Mutating an antibody Fv against a Poribacteria DUF433 protein

The surface covered by this antibody combined a loop rich in basic residues with a helical patch where hydrophobic side chains lay among acidic ones. It belonged to a DUF433 domain-containing protein from a Poribacteria bacterium. All structures and outcomes here came from computational prediction, not measurement, and real binding may differ.

Target sequence: MKKSMNKVNKMPKRTYKRVNLGKYIVADPYICHGKPTFKGTRKMVHCLIEAFESGFSIDELVDEAELPRAAIVEAIELAAKAVKKYYSVPYPKPKPIEEVIKEEAASSGGVTAGDKG

Starting Fv: VH: DVQLQESGPSLVKPSQTLSLTCSVTGDSITSDSWSWIRKFPGNRLEYMGYVDSEDETDYNPSLKSRISITRDTSKNQYYLDLNSVTTEDTATYYCANFEPGYWGQGTLVTVSA VL: DIVLTQSPATLSVTPGNSVSLSCRASQSTDDWVHWYQQKSHESPRLLIKYLLIRASGIPSRFRGRGRGTRFRLSINSVETEDFGMYFCQQGFSPPYTFGGGTKLEIK

Predicted starting complex, target first:
């Protein structure tokens, strides 16, 4: 009599969440310690990005890494989003154009201040 | 830059435990996983195992339950313990980061009566 | 276990010539192949990580290539400091394994 695995050692555990990052890219906690990879592979997205530093062109990566060109483009787009999100610093938001015009009229900035800002 | 340095005895008697320390400078050991690798006489390399940032380990089955890899984040060190050694464990032992790039200088450990 | 078979075991070359070292895996490693150089009395030095990526400080004459289970390390215009042992390593499936090495020696 053989026991099936689902009856002896079933333990309820927290389930780590897989995150879909695009058509070709996923972050799966059970693949490469949750680092973004190309779906169906263990090819890490950051390694593909580093391959450009090693002098590979997109066309070479399509061939050498066996990835669709669209997947490589998606990786580049994801990296660009990450740079913007992670390294942007606080900035004052632009005022609505109507407020800018109103402020310039009230202060008479160019007439009263001369060349002073 | 990251630097790794092995330390420990160079001579161990059979049946004893081989204990080595890897001291890491230039980065925190919490930023990577950390490996032990050994090179036997005759240029054969063996990946022994690693400890990750969650203190989880993955050991080469050839070492069965003889191996233990632990770390001490307060000292920025990690350790190899290899139990019940024999002369066949004579090798140069290296520590290295798992994200490949840095290796220690290696330490020769001879197992001999 | 994934077996890595390196060939040739020894490769004799005159400095200035180019060489290609072979590593073949017994099953898929995806891009999880690394190449190391080890000179006498030194620790291994990472040359190529993840099949294609040169490690920091490695001269551009070193290039990794591969498809499927066959991998190559190219060295264009071999220099005298390039002589030594070369190992491939897979990090895809535990236990991680190394090839048996190729000795690059002066002809």
């Amino acid at each position: 009599m053989k026991k099936s695995m689902n009856k002896v050692n079933k333990m309820p555990k927290r389930t780590y969440k897989r995150v879909n990052l695009g058509k070709y890219i996923v972050a799966d906690p059970y693949i490469c310690h949750g680092k973004p990879t190309f779906k169906g592979t263990r090819k890490m997205v950051h390694c593909l990005i580093e391959a450009f530093e090693s002098g590979f062109s997109i066309d070479e990566l399509v061939d050498e890494a066996e990835l669709p060109r669209a997947a490589i483009v998606e990786a580049i787009e994801l990296a660009a989003k990450a740079v913007k999100k992670y390294y942007s610093v606080p900035y004052p938001k632009p005022k609505p154009i109507e407020e800018v015009i109103k402020e310039e009229a009230a202060s008479s900035g160019g007439v009263t201040a001369g060349d002073k800002g | 830059d990251v630097q790794l340095q092995e330390s420990g005895p160079s001579l161990v008697k059979p049946s004893q435990t081989l204990s080595l320390t890897c001291s890491v400078t230039g980065d925190s050991i919490t930023s990577d996983s950390w490996s032990w690798i050994r090179k036997f006489p005759g240029n054969r390399l063996e990946y022994m195992g690693y400890v990750d940032s969650e203190d989880e380990t993955d050991y080469n089955p050839s070492l069965k339950s003889r191996i233990s890899i632990t770390r001490d984040t307060s000292k920025n060190q990690y350790y190899l313990d290899l139990n019940s050694v024999t002369t066949e464990d004579t090798a140069t032992y290296y520590c290295a980061n798992f994200e490949p790039g840095y290796w220690g200088q290696g330490t020769l450990v001879t197992v001999s009566a | 276990d994934i077996v890595l078979t390196q060939s040739p075991a020894t490769l004799s070359v005159t400095p200035g010539n180019s060489v290609s070292l072979s590593c073949r895996a017994s099953q898929s490693t995806d891009d999880w192949v690394h190449w190391y150089q080890q000179k006498s009395h030194e620790s291994p030095r990472l040359l190529i990580k993840y099949l294609l990526i040169r490690a920091s400080g490695i001269p551009s004459r070193f290039r990794g290539r591969g498809r499927g289970t066959r991998f190559r390390l190219s060295i264009n215009s071999v220099e005298t400091e390039d002589f030594g042992m070369y190992f491939c390593q897979q990090g895809f499936s535990p236990p991680y394994t190394f090839g048996g090495g190729t000795k690059l020696e002066i002809k």

H: and L: mark the antibody's heavy and light chains, and residues without a prefix are the target's. Numbering is sequential along each chain. In each round a script mutated the best design so far, the incumbent, and the variant was compared with it.

Round 1 tried H:Tyr50Gln + L:Trp32Met. H:Tyr50, in CDR-H2, only grazed His33, whereas L:Trp32, in CDR-L1, lay against Cys32, Arg42 and Met44 and hydrogen-bonded to the Arg42 backbone. The pair was predicted to be strongly deleterious, and the complex could not be modelled reliably. Methionine lacks both the ring and the hydrogen-bond donor of tryptophan, a plausible cause, though the heavy-chain mutation may have contributed.

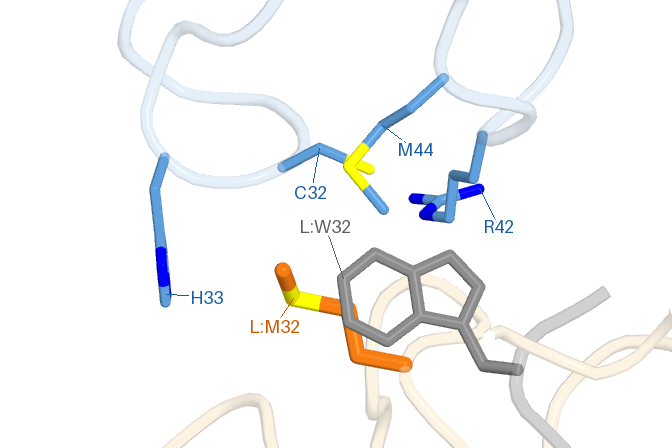
L:Trp32Met near Cys32, His33, Arg42 and Met44, with the old side chain in gray, the new one in orange and target residues in blue. These views use one predicted model apiece and draw its polar contacts as dashes; the description keeps to bonds found in a majority of the models.

Round 2 tested L:Asp31Glu in CDR-L1, where the aspartate rested against Lys43 and formed a salt bridge with it. Predicted affinity was lower, and the binding mode became uncertain. Since the charge was unchanged, the extra methylene probably made the side chain a poorer fit.

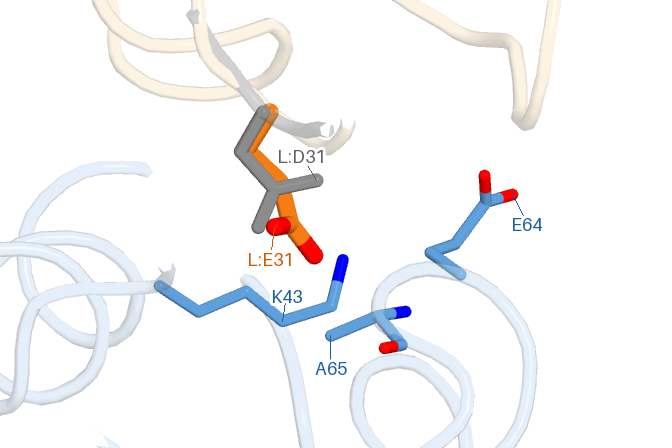
L:Asp31Glu overlaid on the incumbent's pose, with Lys43, Glu64 and Ala65.

Round 3 combined L:Trp32Leu + L:Leu52Pro, replacing the tryptophan on the Arg42 loop and a CDR-L2 leucine that touched Phe56 and Glu64. This was predicted to weaken binding greatly, and no dependable complex emerged. Leucine cannot donate a side-chain hydrogen bond and proline constrains the backbone, so either could have been responsible.

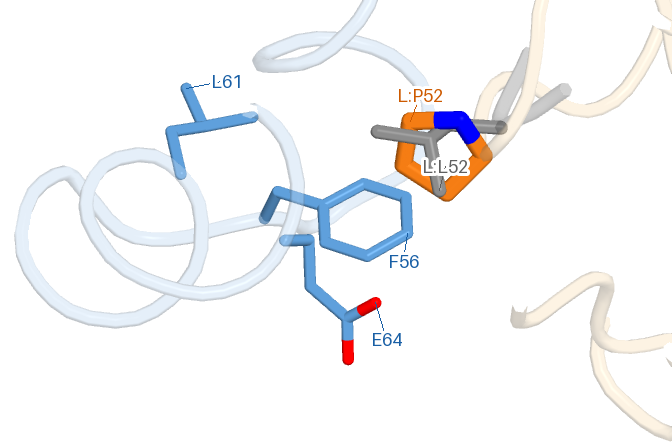
L:Leu52Pro overlaid on the incumbent's pose, with Phe56, Leu61 and Glu64.

Round 4 made the single mutation L:Leu52Ile at that same contact with Phe56 and Glu64. It was predicted to be deleterious. Isoleucine only brushed Phe56, Leu61 and Glu64. Nearby, L:Arg63 left Phe56 and traded its salt bridge with Glu60 for one with Glu64, while L:Asp30 lost its packing against Lys43. Isoleucine branches closer to the backbone than leucine, so shape seemed to matter beyond hydrophobicity.

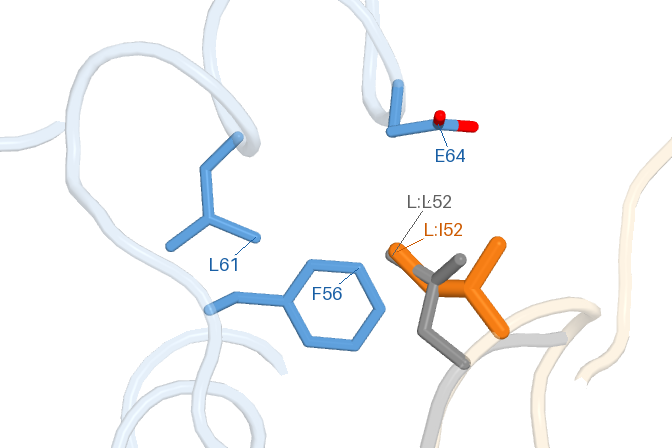
L:Leu52Ile with Phe56, Leu61 and Glu64.

In round 5 the mutation was L:Tyr50Leu, at a CDR-L2 tyrosine lying against Met44 and Cys47. Predicted affinity fell, and the antibody's placement was unreliable. Flat aromatic rings often pair well with sulfur-containing side chains, and the smaller, branched leucine may have covered these poorly.

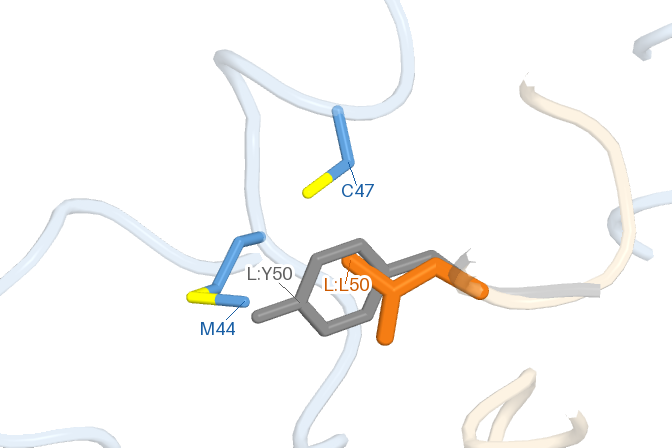
L:Tyr50Leu with Met44 and Cys47.

Round 6 tried L:Tyr50Phe, removing only the hydroxyl from the ring that met Met44 and Cys47. This was predicted to be neutral, and the incumbent stayed. Phenylalanine kept both contacts. Together with the leucine result, that suggested the ring did the work and the hydroxyl was dispensable.

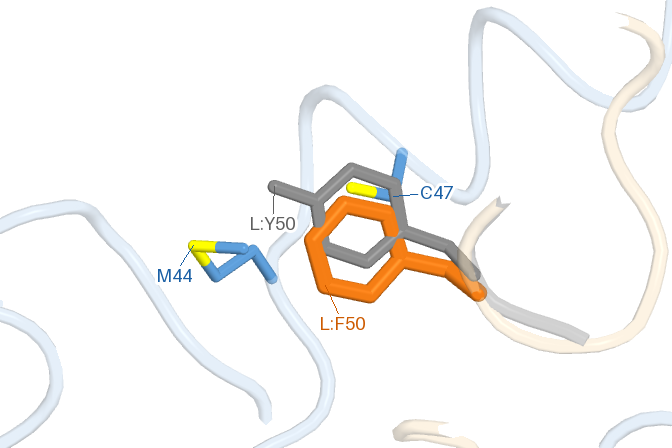
L:Tyr50Phe with Met44 and Cys47.

Round 7 introduced L:Trp32His, where tryptophan touched Cys32, Arg42 and Met44 and bonded to the Arg42 backbone. Predicted affinity was about the same, so it was not adopted. Histidine gave up Cys32 and Met44 but kept the packing and hydrogen bond at Arg42. Other contacts shuffled, with L:Asp30 gaining Thr41 and losing its Lys43 salt bridge, for example. A ring with an NH donor may have been the key feature, as methionine and leucine lack it, although neither was tested alone.

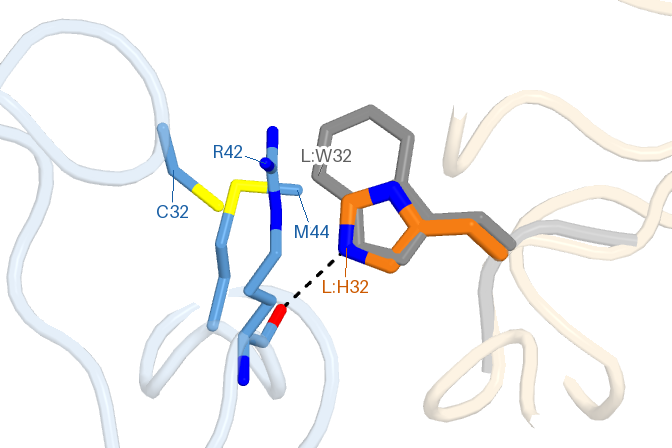
L:Trp32His with Cys32, Arg42 and Met44.

Round 8 moved to CDR-L3 with L:Phe92Tyr. The phenylalanine leaned on Arg42 and hydrogen-bonded to it through its own backbone. The mutation was predicted to be neutral and was not kept. Tyrosine still lay against Arg42, but the hydrogen bond disappeared, the pose shifted, and the salt bridges from H:Glu99 to Lys35 and from L:Arg67 to Asp63 were lost. The contacts did not explain why these losses cost so little.

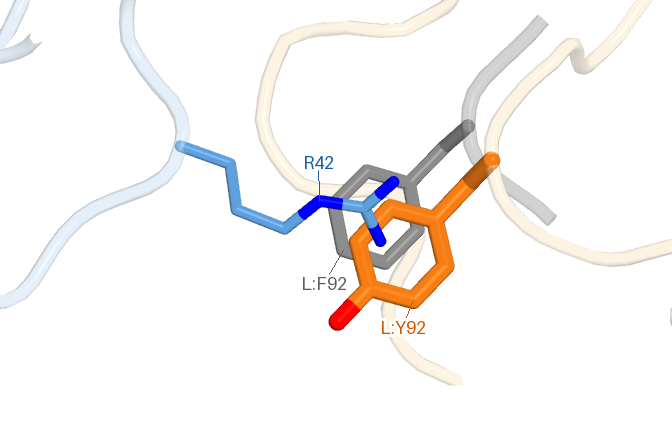
L:Phe92Tyr with Arg42.

Round 9 put L:Leu52Thr in place of the leucine touching Phe56 and Glu64. Predicted affinity was far lower, with no trustworthy arrangement of the complex. Threonine shares the early branching of isoleucine and is also smaller and polar, which likely left it even less able to cover Phe56.

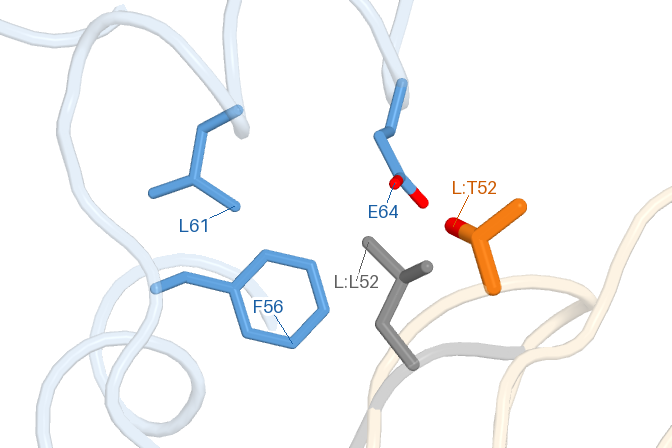
L:Leu52Thr with Phe56, Leu61 and Glu64.

Round 10 paired L:Asp30Gln + L:Leu52Asn. L:Asp30, in CDR-L1, hydrogen-bonded to the Arg42 backbone and met Lys43 through packing and a salt bridge, while L:Leu52 contacted Phe56 and Glu64. The combination was predicted to be strongly deleterious, and the model could not settle on a binding mode. A polar amide beside Phe56 would fit the earlier trouble at L:52, but the effect of neutralizing L:Asp30 could not be separated from it.

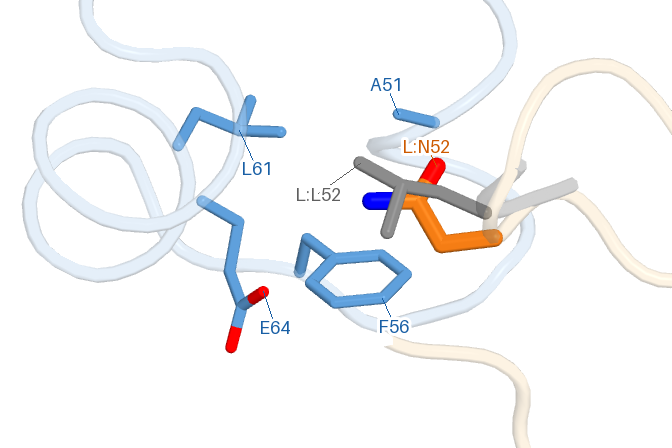
L:Leu52Asn overlaid on the incumbent's pose, with Ala51, Phe56, Leu61 and Glu64.

Round 11 tested L:Tyr50Phe + L:Ile53Trp in CDR-L2. The tyrosine covered Met44 and Cys47, and the isoleucine sat on a helix at Cys47, Glu50 and Ala51. The pair was predicted to weaken binding. Phenylalanine held the same contacts, while tryptophan left Glu50 and spread over Cys47, Leu48, Ala51, Leu61 and Ala65. The pose shifted: L:Arg54 reached Phe56, L:Ser56 bonded to Glu53, and L:Asp30 exchanged its original contacts for a salt bridge with Arg42. Because L:Tyr50Phe alone had been neutral, the tryptophan was the likely cause, its bulk displacing the antibody.

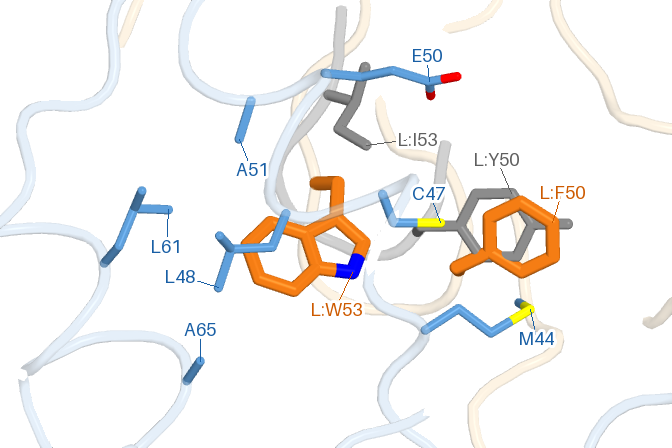
L:Tyr50Phe + L:Ile53Trp with Met44, Cys47, Leu48, Glu50, Ala51, Leu61 and Ala65.

Round 12 tried L:Ile53Val at the same contact with Cys47, Glu50 and Ala51. It was predicted to be beneficial, and the variant became the incumbent. Valine stayed against Cys47 and Glu50. The backbone of L:Gly66 gained a hydrogen bond to Glu64, while L:Lys49 lost its salt bridge with Glu50. A slightly smaller hydrophobic side chain may have let the light chain sit more comfortably on the helices.

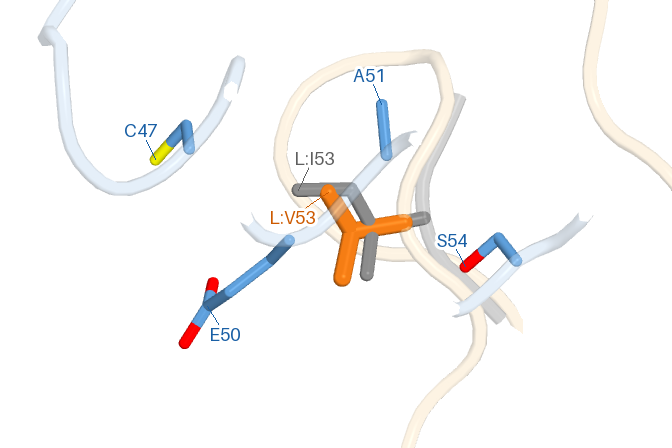
L:Ile53Val with Cys47, Glu50, Ala51 and Ser54.

Round 13 applied L:Asp30Glu + L:Phe92Trp. In the new incumbent both original residues touched and hydrogen-bonded to Arg42, and the aspartate also formed a salt bridge with Lys43. Predicted affinity was higher, and both mutations were carried forward. Glutamate kept the Arg42 contacts and reached Thr41, though the salt bridge was gone. Tryptophan preserved the contacts of phenylalanine. Longer reach or a broader ring against the arginine could each have helped, but neither mutation was tested separately.

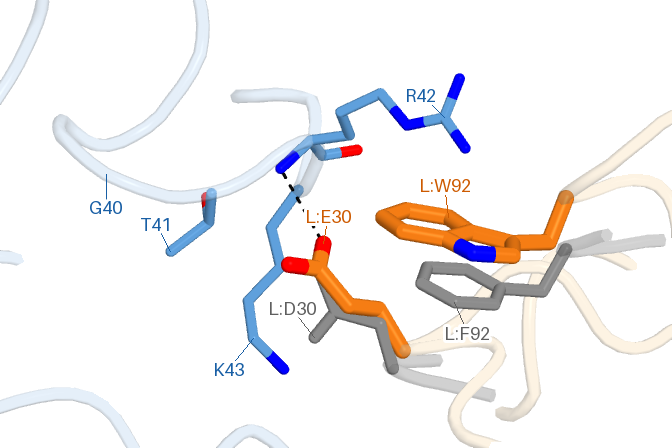
L:Asp30Glu + L:Phe92Trp with Gly40, Thr41, Arg42 and Lys43.

Round 14 brought L:Val53Gly + L:Arg54Tyr to CDR-L2. In this incumbent the valine touched Cys47, Glu50 and Ala51, and the arginine lay against Ser54, with hydrogen bonds involving each residue's backbone. The pair was predicted to weaken binding severely, leaving the pose undetermined. Glycine offers no side chain to cover the helix, and tyrosine cannot reproduce the bonding geometry of arginine, so either loss might have explained it.

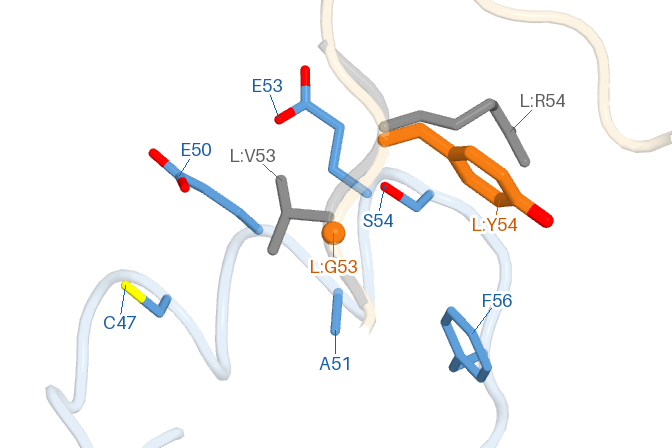
L:Val53Gly + L:Arg54Tyr with Cys47, Glu50, Ala51, Glu53, Ser54 and Phe56.

Round 15 tested L:Asp31Asn, at the aspartate that packed and formed a salt bridge with Lys43. This was predicted to strengthen binding, and the variant took over as incumbent. Asparagine made only glancing contact with Arg42, Lys43 and Cys47, so the contacts did not account for the gain. Given the earlier glutamate result, short length may have mattered more than charge, and losing an acid next to L:Glu30 may have eased repulsion.

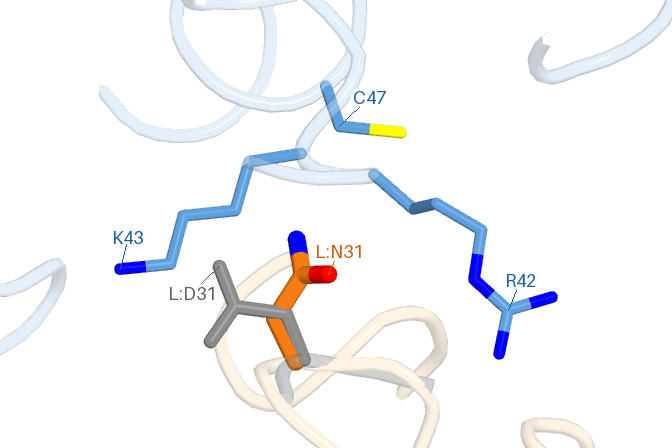
L:Asp31Asn with Arg42, Lys43 and Cys47.

Round 16 tried L:Ser93Asp, at a CDR-L3 serine with no consistent target contact. Predicted affinity was essentially unchanged, and the incumbent remained. The aspartate found no lasting partner either, presumably lying too far from the basic loop for its charge to help.

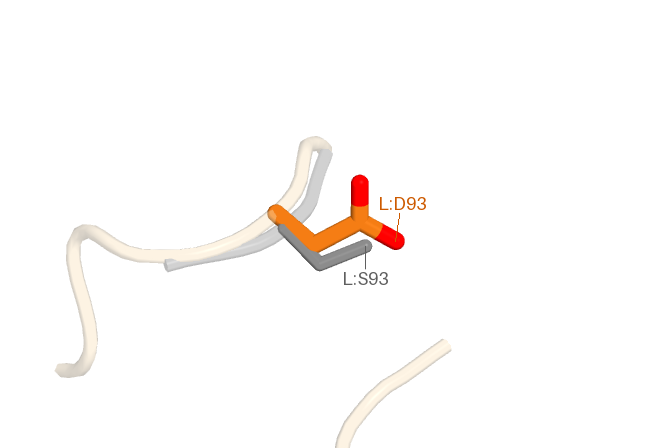
L:Ser93Asp with the incumbent overlaid on the new pose and no target residue close enough to draw.

Round 17 made H:Thr30Ser + H:Ser53Tyr, in CDR-H1 and CDR-H2, where neither original residue steadily touched the target. The pair was predicted to be neutral and was dropped. The new serine stayed out of contact and the tyrosine merely skimmed Lys7 and His33, apparently too lightly to matter.

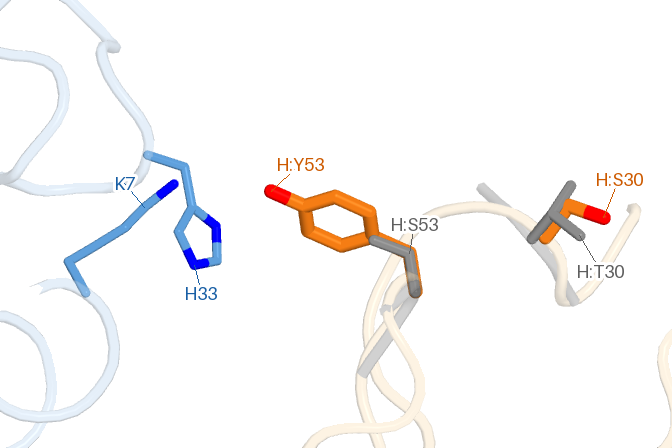
H:Thr30Ser + H:Ser53Tyr near Lys7 and His33, with the incumbent overlaid on the new pose.

Round 18 combined H:Pro100Ser + L:Ser93Asp, in CDR-H3 and CDR-L3, both at positions without persistent target contacts. Predicted affinity stayed about level, and neither mutation was kept. The pose shifted, but neither new residue engaged the target, which probably explained the lack of effect.

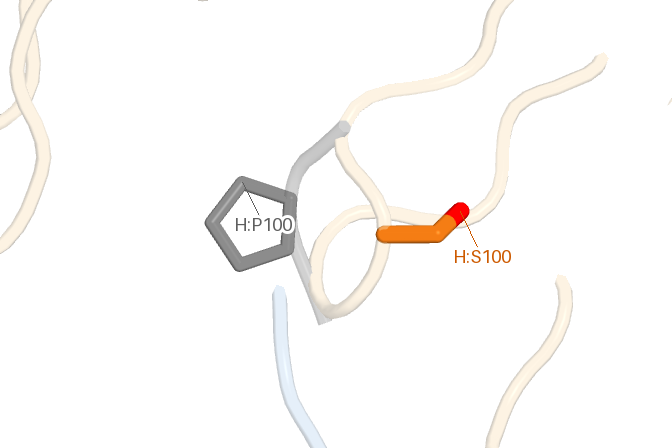
H:Pro100Ser with the incumbent overlaid on the new pose and no target residue close enough to draw.

The best design overall was the incumbent from round 15, carrying L:Asp30Glu + L:Asp31Asn + L:Ile53Val + L:Phe92Trp. Its predicted affinity was far higher than that of the starting Fv, and its interface was modelled with confidence.

Final Fv: VH: DVQLQESGPSLVKPSQTLSLTCSVTGDSITSDSWSWIRKFPGNRLEYMGYVDSEDETDYNPSLKSRISITRDTSKNQYYLDLNSVTTEDTATYYCANFEPGYWGQGTLVTVSA VL: DIVLTQSPATLSVTPGNSVSLSCRASQSTENWVHWYQQKSHESPRLLIKYLLVRASGIPSRFRGRGRGTRFRLSINSVETEDFGMYFCQQGWSPPYTFGGGTKLEIK

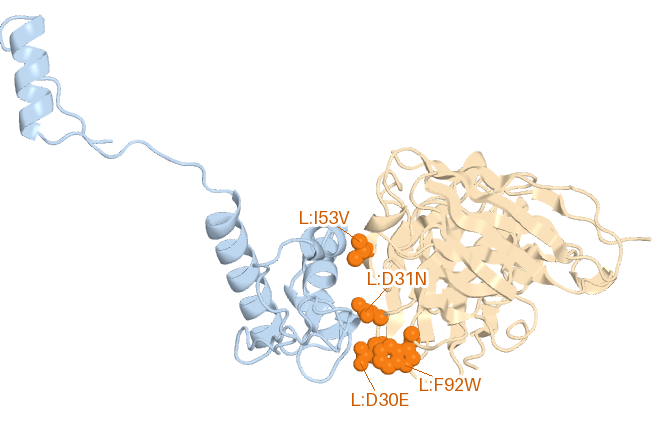
The final complex, with the target in pale blue, the antibody in pale orange and side chains that differ from the start as orange spheres.

The predictions favored an interface carried by the light chain. On the basic loop, they favored surrounding Arg42 and bonding to its backbone, with L:Glu30, a hydrogen-bonding ring at L:32 (tryptophan or histidine) and an aromatic at L:92, where tryptophan arrived together with the glutamate. At L:31 they preferred a short, neutral asparagine, even at the cost of a Lys43 salt bridge.

On the helical patch, they favored tyrosine or phenylalanine at L:50 over Met44 and Cys47, leucine at L:52 against Phe56, and a compact valine at L:53, beside L:Arg54 bonding to Ser54. The framework residues L:Arg63, L:Arg65 and L:Arg67 paired with the acidic Glu60, Asp63, Glu64 and Glu66, though no mutation tested their importance.

The predictions argued against glutamate at L:31, losing the ring at L:50, early-branching or polar residues at L:52, and great bulk at L:53. Nonaromatic residues at L:32, proline at L:52 and glycine at L:53 also looked risky, but appeared only in double mutants. Mutations at positions out of steady contact with the target brought no predicted gain.